The starting design is an 84-residue helical minibinder that lays its first and fourth helices against its target, a DUF3077 domain-containing protein from Pseudomonas.

Target sequence: MPNNPNSPRYIPLTQHGLDGTVLLLDSQAPLKDLHACVDLRVRLATEFLDAVSSGKSGSADDYDLSAMAGTAHLLMQEACDVSRVIEQRLWEANPA

Starting binder sequence: DKDNKRRANLESLAKVLKAVLEIFKDQGFIPEEAEEWEAEADEADDEEELIELLRKILDAVDSNPDDPLRRLVKALLKAFARRS

The two are predicted to dock like this:
Amino acid sequence: MPNNPNSPRYIPLTQHGLDGTVLLLDSQAPLKDLHACVDLRVRLATEFLDAVSSGKSGSADDYDLSAMAGTAHLLMQEACDVSRVIEQRLWEANPA
Amino acid sequence: DKDNKRRANLESLAKVLKAVLEIFKDQGFIPEEAEEWEAEADEADDEEELIELLRKILDAVDSNPDDPLRRLVKALLKAFARRS
Repeated sequence: MPNNPNSPRYIPLTQHGLDGTVLLLDSQAPLKDLHACVDLRVRLATEFLDAVSSGKSGSADDYDLSAMAGTAHLLMQEACDVSRVIEQRLWEANPA
Repeated sequence: DKDNKRRANLESLAKVLKAVLEIFKDQGFIPEEAEEWEAEADEADDEEELIELLRKILDAVDSNPDDPLRRLVKALLKAFARRS
């Protein structure tokens, strides 16, 4: 069985503002599920930014920009963490 | 505390940009400029430099208007450019 025994199955998600581990990513989840996880987060970040930039909430103060960037960053960082796992698994499946 | 807010905005935007570039790599869009763009995101001194980088990325990511990452870059640009 070509499991890489030096790669843990559950790896930490990037923690915002903390050094500890609370959330874990299942690196051995089906690839289709990992892809869906990335797609959802990218789509939600896009829809969120579209909604706030279109003035749906009225005239926003400048301080909301930091909150908007932080929300988008959270979603995109999780997408990046998962995307990195997908890339690593594809590389390990085709090492030559 | 305006300096703290500015640093938080800059850091958050740069992190979003680097995450976008990493996902473009996964989708097979890997322009030769991507390493330069990551360095530009790390070295940006203000939000205007990152907004200009977003414009460069949008121009380089070409003709698939339905690509979710292209739409994300465009939405991010609209949100931040409208502020300035």

Binder helix 1 runs along the target from Ser66 past His73 and Met76 to Cys80. Helix 4 covers target Val42, Thr46 and Leu49, then reaches Ser53 and Leu65. All structures here are computed, and the effect of each mutation is inferred from the predicted interface rather than measured. Each round begins from the best design so far, called the parent.

## Round 1: positions 72 and 80

What is your view: does Leu72Met + Phe80Trp make the binder stick better? No, predicted binding gets worse. In the parent, Leu72 rests against target Ala45, Thr46 and Met76, while binder Phe80 only grazes target Leu65. The variant cannot be placed reliably, so its contacts offer no explanation, and either mutation could be responsible.

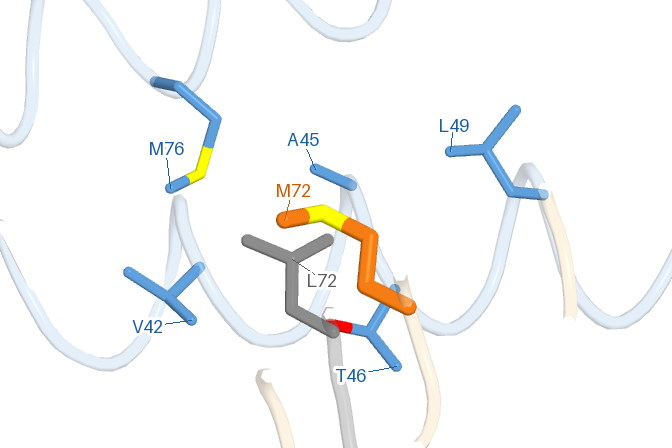
Leu72Met is shown near target Ala45, Thr46 and Met76, with the old side chain gray, the new one orange and target residues blue. Dashes in these pictures mark polar contacts in a single prediction; the text follows the consensus of the predictions, so the two can differ.

## Round 2: positions 16 and 19

Assume we introduce Val16Leu + Ala19Ser. Is binding predicted to drop? No, it is predicted to rise. Leucine keeps valine's contacts with target Ala72 and His73 and also reaches Met76, which serine touches just as alanine does. Elsewhere, binder Ser12 gains a hydrogen bond to target Ser66 and binder Glu22 a salt bridge to target Arg84, while binder Lys78 loses its bridge to target Asp50.

The longer leucine plausibly fills the interface better, though the two mutations are not tested separately. Both are carried forward.

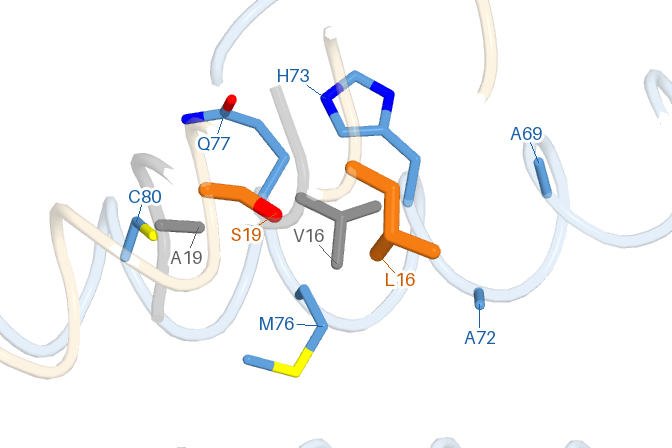
Val16Leu + Ala19Ser is shown beside target Ala72, His73 and Met76.

## Round 3: positions 72 and 80

Is the Leu72Arg + Phe80Gln variant a stronger binder? No, it is predicted to be far weaker. The parent's Leu72 lies against target Ala45, Thr46 and Met76, and its Phe80 against target Leu65. Burying charged or polar groups on such largely nonpolar surfaces costs them their water. That is a likely reason, but no dependable arrangement of the variant emerges to confirm it.

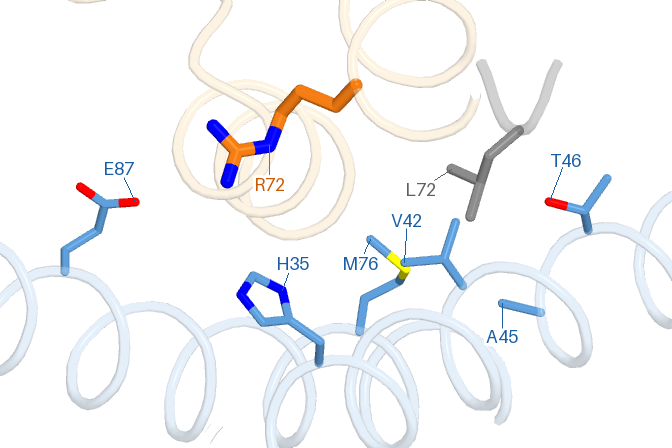
Leu72Arg, laid onto the parent's pose, appears near target Ala45, Thr46 and Met76.

## Round 4: position 9

Does Asn9Leu weaken binding? Yes, the prediction is that it does. Binder Asn9 touches target Leu65 and forms a hydrogen bond to the backbone of target Ser66. Leucine is similar in size and contacts both residues, but its side chain cannot make that bond. With only one mutation in play, the missing bond is the most likely cause.

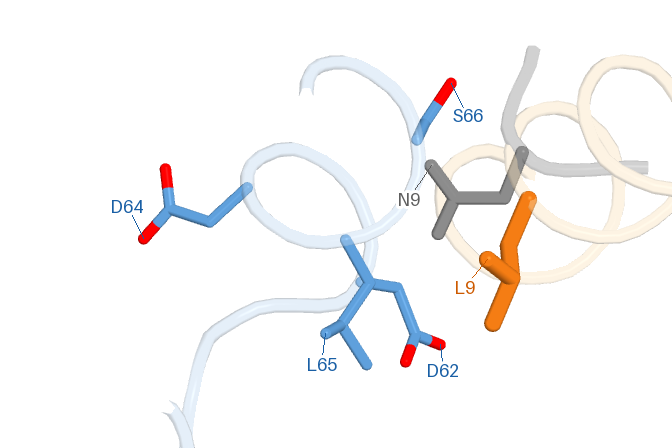
Asn9Leu is shown with target Leu65 and Ser66.

## Round 5: position 72

Judge the Leu72Phe variant: does binding drop? No, predicted binding holds steady. The ring retains leucine's contacts with target Ala45, Thr46 and Met76, adds target Leu49 and Ala72, and comes with a backbone hydrogen bond to Thr46. Binder Ser19 also gains hydrogen bonds to target His73 and Gln77, as does binder Asp26 to the backbone of target Arg84.

There seems to be room for a larger hydrophobic residue, yet extra contacts need not mean a better design. The parent keeps its leucine.

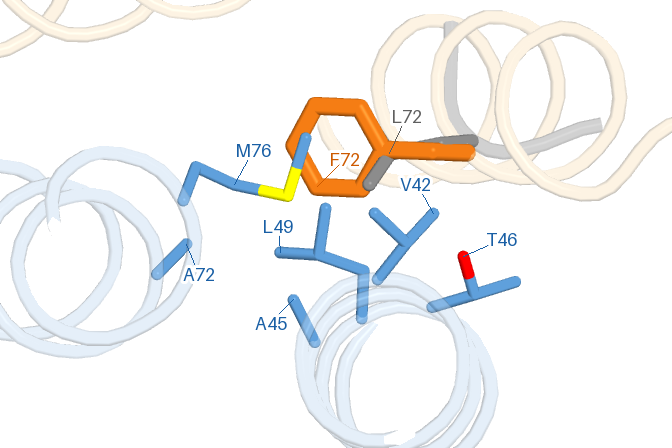
Leu72Phe is shown among target Ala45, Thr46, Leu49, Ala72 and Met76.

## Round 6: positions 5 and 82

Would you expect Lys5His + Arg82Leu to improve the binder's grip? No, it makes predicted binding much worse. Binder Lys5 only brushes target Asp64, whereas binder Arg82 leans on target Ser53 and hydrogen-bonds to its backbone. Leucine lacks arginine's reach and polar tip, making position 82 the likelier culprit. Still, the mutations come together, and the variant's placement is uncertain.

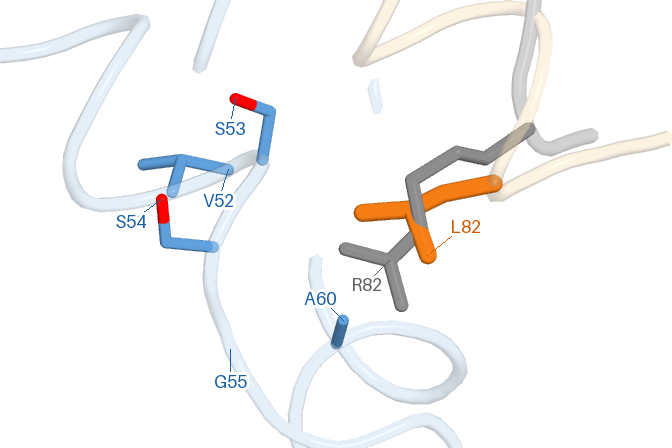
Arg82Leu is shown near target Val52, Ser53 and Gly55.

## Round 7: positions 16 and 22

Suppose we make Leu16Tyr + Glu22Gly. Is binding predicted to fall? Yes, and steeply. The parent's Leu16 fits against target Ala72, His73 and Met76, and its Glu22 touches target Cys80 and pairs with target Arg84. Tyrosine may be too bulky for the first site, while glycine gives up the charge and tends to loosen helices. Both explanations remain tentative, since the variant finds no convincing position on the target.

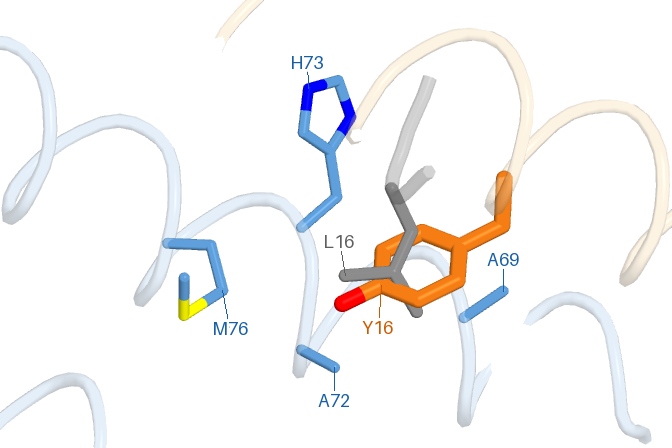
Leu16Tyr is shown with target Ala69, Ala72, His73 and Met76.

## Round 8: position 23

Is the Ile23Leu variant a stronger binder? Yes, it is predicted to be stronger. Isoleucine contacts target Met76, Ala79 and Cys80, and leucine keeps these while reaching target Val38 too. Moving the branch farther from the backbone may suit this hydrophobic patch, and leucine is also generally more comfortable in a helix. Leu23 becomes part of the parent.

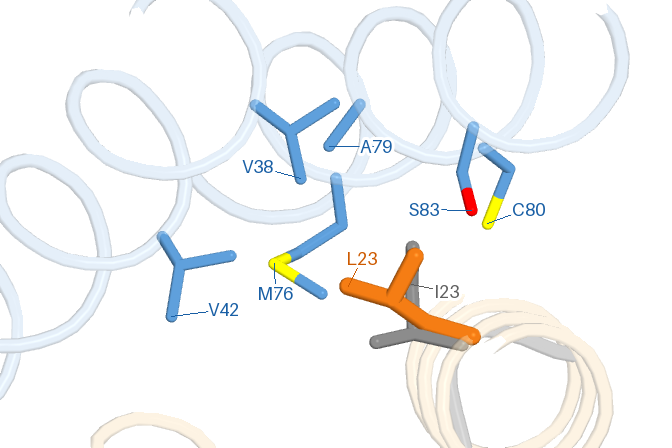
Ile23Leu is shown among target Val38, Met76, Ala79 and Cys80.

## Round 9: positions 80 and 83

Does Phe80Asp + Arg83Val weaken binding? No, it greatly strengthens predicted binding. Phenylalanine sits against target Leu65 and Ala69, whereas aspartate only skims Leu65 and Met68. Valine keeps arginine's contact with target Leu65 and adds Tyr63. Binder Ala79 now meets target Val52, while binder Leu69, Leu72 and Lys78 let go of target Val42, Thr46 and Ser53, respectively.

Perhaps helix 4 settles differently, with a compact nonpolar valine suiting the surface at its end. The contacts only partly explain so large a gain, and neither mutation can claim it alone. Both are carried forward.

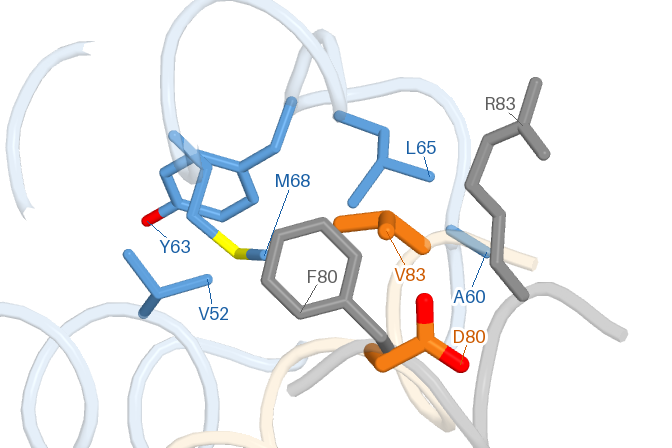
Phe80Asp + Arg83Val is shown near target Tyr63, Leu65 and Met68, with the old binder laid onto the new pose.

## Round 10: positions 26 and 68

Weigh up Asp26Ala + Pro68Gly: does binding drop? Yes, the predicted drop is large. Binder Asp26 hydrogen-bonds to target Ser83 and touches Glu87, while alanine merely rests on Ser83. At binder position 68, proline and glycine alike hardly reach target Val42 and Thr46. A new hydrogen bond from binder Arg82 to the backbone of target Ser57 does not compensate. The cost could lie in the lost bond or in glycine making helix 4 more flexible.

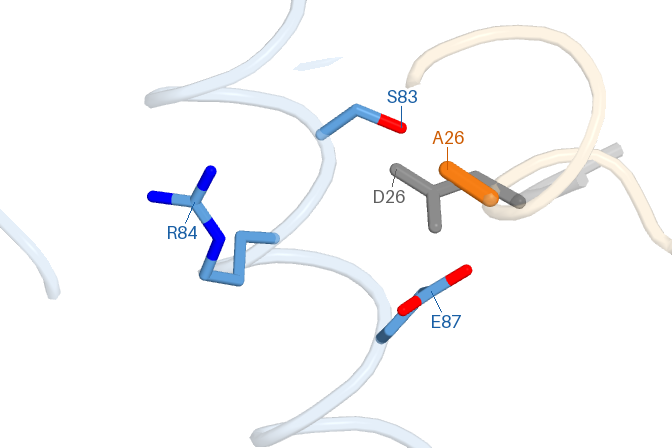
Asp26Ala is shown beside target Ser83, Arg84 and Glu87.

## Round 11: positions 78 and 83

What do you think: does Lys78Met + Val83Met help the binder stick? No, computed binding is worse. Binder position 78 scarcely meets target Ser53 with either side chain. At binder position 83, methionine keeps valine's contacts with target Tyr63 and Leu65 and spreads onto Val52, Asp64 and Met68. These added contacts do not explain the decline, although holding a flexible methionine still or removing a surface lysine might carry a cost.

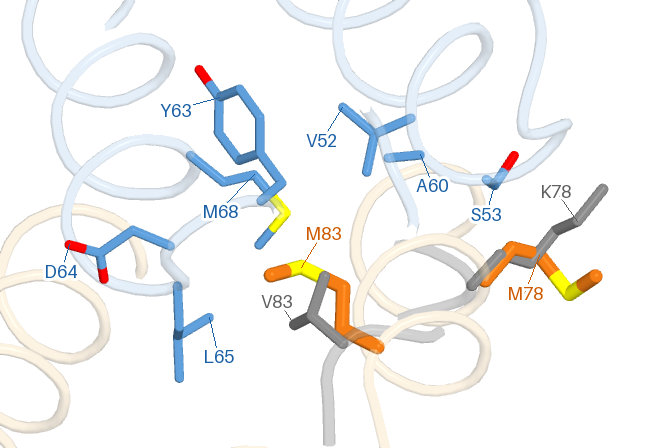
Lys78Met + Val83Met is shown with target Val52, Ser53, Tyr63, Leu65 and Met68.

## Round 12: position 82

Assume Arg82Asn is introduced. Is binding predicted to drop? Yes, by a wide margin. In this parent, Arg82 lies against target Ser53 and bonds to the backbone of Gly55. The shorter asparagine still touches Ser53 but bonds to that residue's backbone instead. Binder Ala79 loses target Leu49 and Val52, although binder Asn9 and Lys78 gain packing against target Ser66 and Ser53, respectively. Arginine's reach may help keep this end of helix 4 seated.

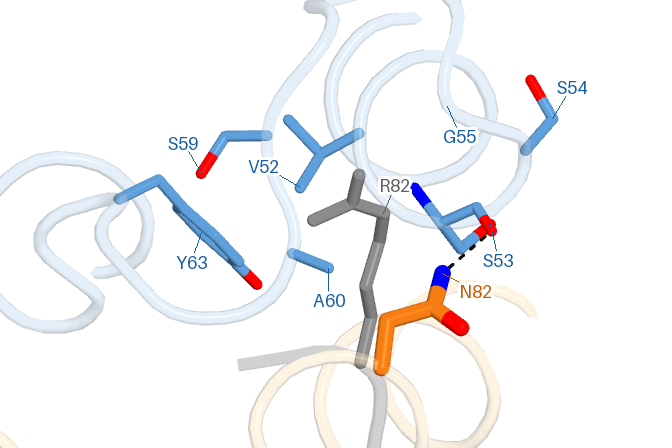
Arg82Asn is shown near target Val52, Ser53 and Gly55.

## Round 13: positions 75 and 76

Is Ala75Lys + Leu76Met a stronger binder? No, it is modelled as a much weaker one. Both original residues press against target Leu49, and neither replacement holds a consistent contact. Binder Ala79 also comes away from target Leu49 and Val52, and binder Asp26 loses its bond to target Ser83, though binder Ser12 gains one to the backbone of target Ser66. A long, charged lysine probably fits poorly where alanine meets a nonpolar surface, but methionine may share the blame.

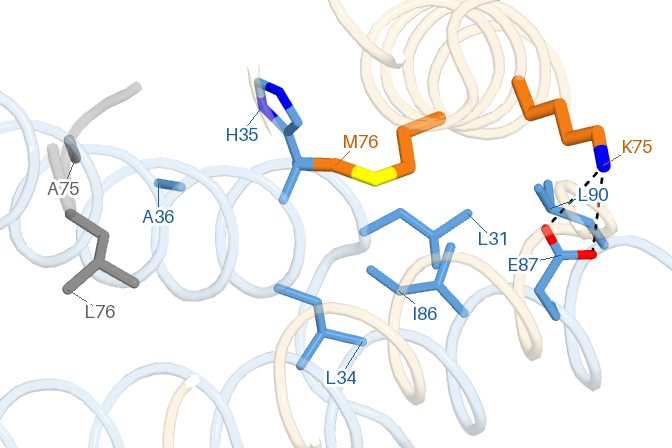
Ala75Lys + Leu76Met is shown with target Leu31, Leu34, His35 and Glu87, the old binder laid onto the new pose.

## Round 14: positions 8 and 82

Does Ala8Lys + Arg82Asn weaken binding? Yes, it is predicted to do so severely. Binder position 8 stays at the fringe of target Ser66. Asparagine touches target Ser53 but lacks arginine's bond to Gly55, and binder Ala79 again loses target Leu49 and Val52. New contacts, including binder Leu13 with target Leu65, bring no rescue. Arg82Asn alone produces a large loss, so it could well account for this one.

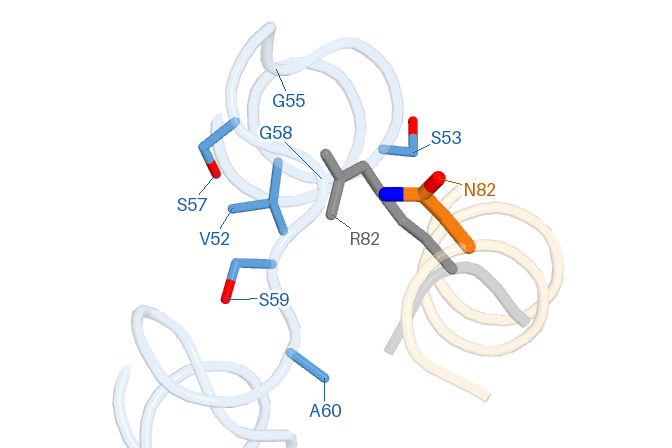
Arg82Asn is shown beside target Ser53, Gly55 and Ser57.

## Round 15: positions 26 and 82

Judge Asp26Ala + Arg82Asn: does binding fall? Yes, predicted binding falls sharply. Alanine gives up aspartate's hydrogen bond to target Ser83 and most of its contact with Glu87. Asparagine trades the backbone bond at target Gly55 for one at Ser53, and binder Ser12 loses its bond to target Ser66. Binder Ala79 keeps its packing this time, suggesting that the harm of replacing arginine goes beyond dislodging that neighbour.

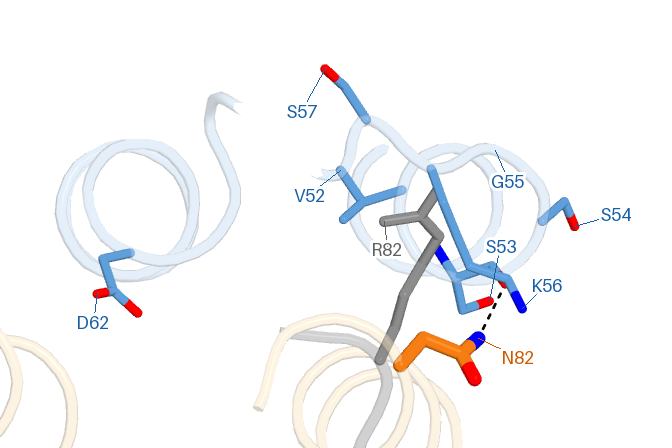
Arg82Asn is shown with target Ser53, Ser54 and Gly55.

## Round 16: position 26

In your view, does Asp26Ala alone make the binder stick better? No, predicted binding stays roughly where it is. Alanine only grazes target Ser83 and Glu87, the hydrogen bond is gone, and binder Val83 loses target Tyr63. That bond therefore looks dispensable, which points to Pro68Gly, alone or in combination, as the trouble in round 10. The parent retains Asp26.

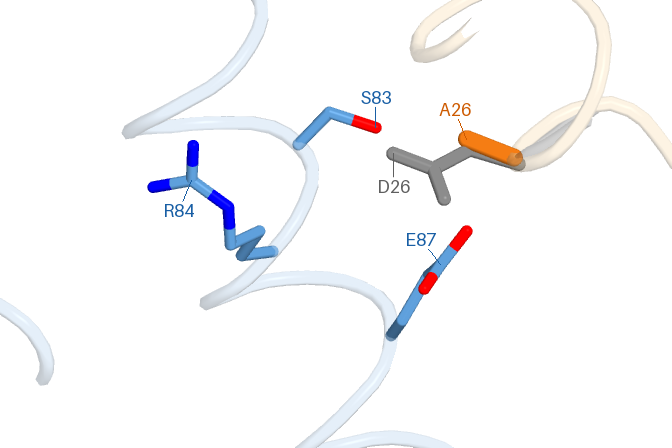
Asp26Ala is shown near target Ser83, Arg84 and Glu87.

## Round 17: positions 23 and 82

Suppose we introduce Leu23Phe + Arg82Ser. Is binding expected to drop? Yes, a large drop is predicted. Leucine touches target Ala79 and Cys80 in this parent, and phenylalanine adds target Val38, Val42 and Met76. Nearby, binder Glu22 leaves target Cys80, and binder Asp26 exchanges target Ser83 and Glu87 for a salt bridge with Arg84. Serine keeps none of arginine's hold on target Ser53 and Gly55. That loss fits the other results at binder position 82, though crowding by the ring may contribute.

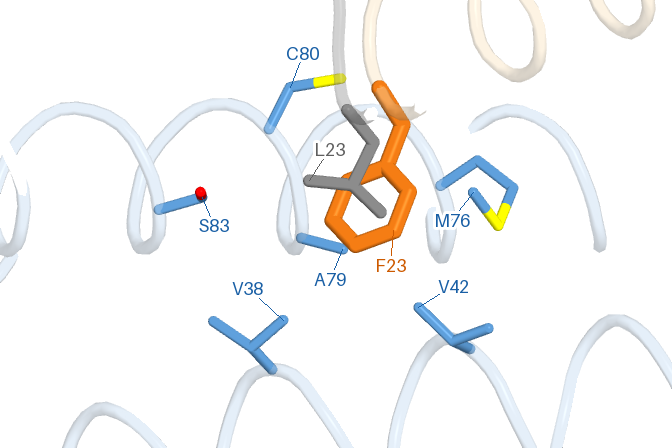
Leu23Phe is shown among target Val38, Val42, Met76, Ala79 and Cys80.

## Round 18: position 16

Is the Leu16Ala variant a stronger binder? No, it is predicted to be far weaker. Binder Leu16 spans target Ala69, Ala72, His73 and Met76, and with alanine there the complex has no trustworthy arrangement. A lone methyl group probably leaves this central patch underfilled.

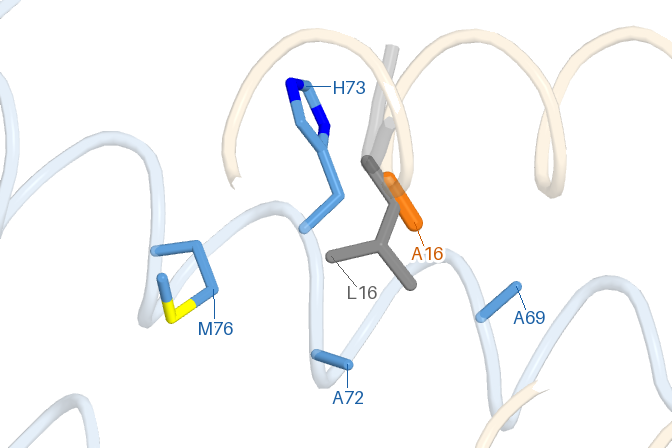
Leu16Ala is shown with target Ala69, Ala72, His73 and Met76.

## What this target wants

The best design comes from round 9 and carries Val16Leu + Ala19Ser + Ile23Leu + Phe80Asp + Arg83Val. It is predicted to bind far better than the start, through a confidently modelled interface.

Final binder sequence: DKDNKRRANLESLAKLLKSVLELFKDQGFIPEEAEEWEAEADEADDEEELIELLRKILDAVDSNPDDPLRRLVKALLKADARVS

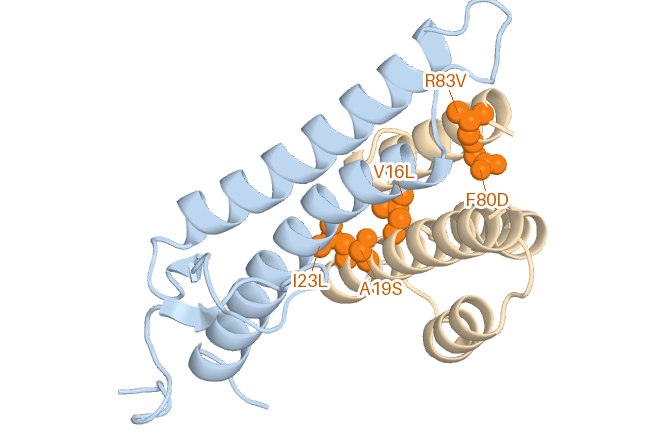
The final complex shows the target in pale blue and the binder in pale orange, with side chains that differ from the start as orange spheres.

On binder helix 1, the predictions favor leucine at position 16, facing target Ala72, His73 and Met76, and at position 23, facing target Ala79 and Cys80. They also favor a hydrogen-bonding asparagine at binder position 9 for the backbone of target Ser66. Binder Glu22 supplies a salt bridge whose value is not isolated, while binder Asp26 appears optional.

On helix 4, they favor leucine or phenylalanine at binder position 72, with the binder's nonpolar Ala75, Leu76 and Ala79 covering target Leu49. Binder Arg82 should stay to reach the target backbone near Gly55, since every variant replacing it fares far worse. Binder Val83, introduced together with Asp80, suits target Tyr63 and Leu65.

The predictions argue against shortening binder Leu16 or Arg82 and against removing the polar group of Asn9. Less directly, paired mutations warn against charges at binder positions 72 and 75, tyrosine at 16 and glycine in the helices. They give no reason to add bulk simply to touch more of the target.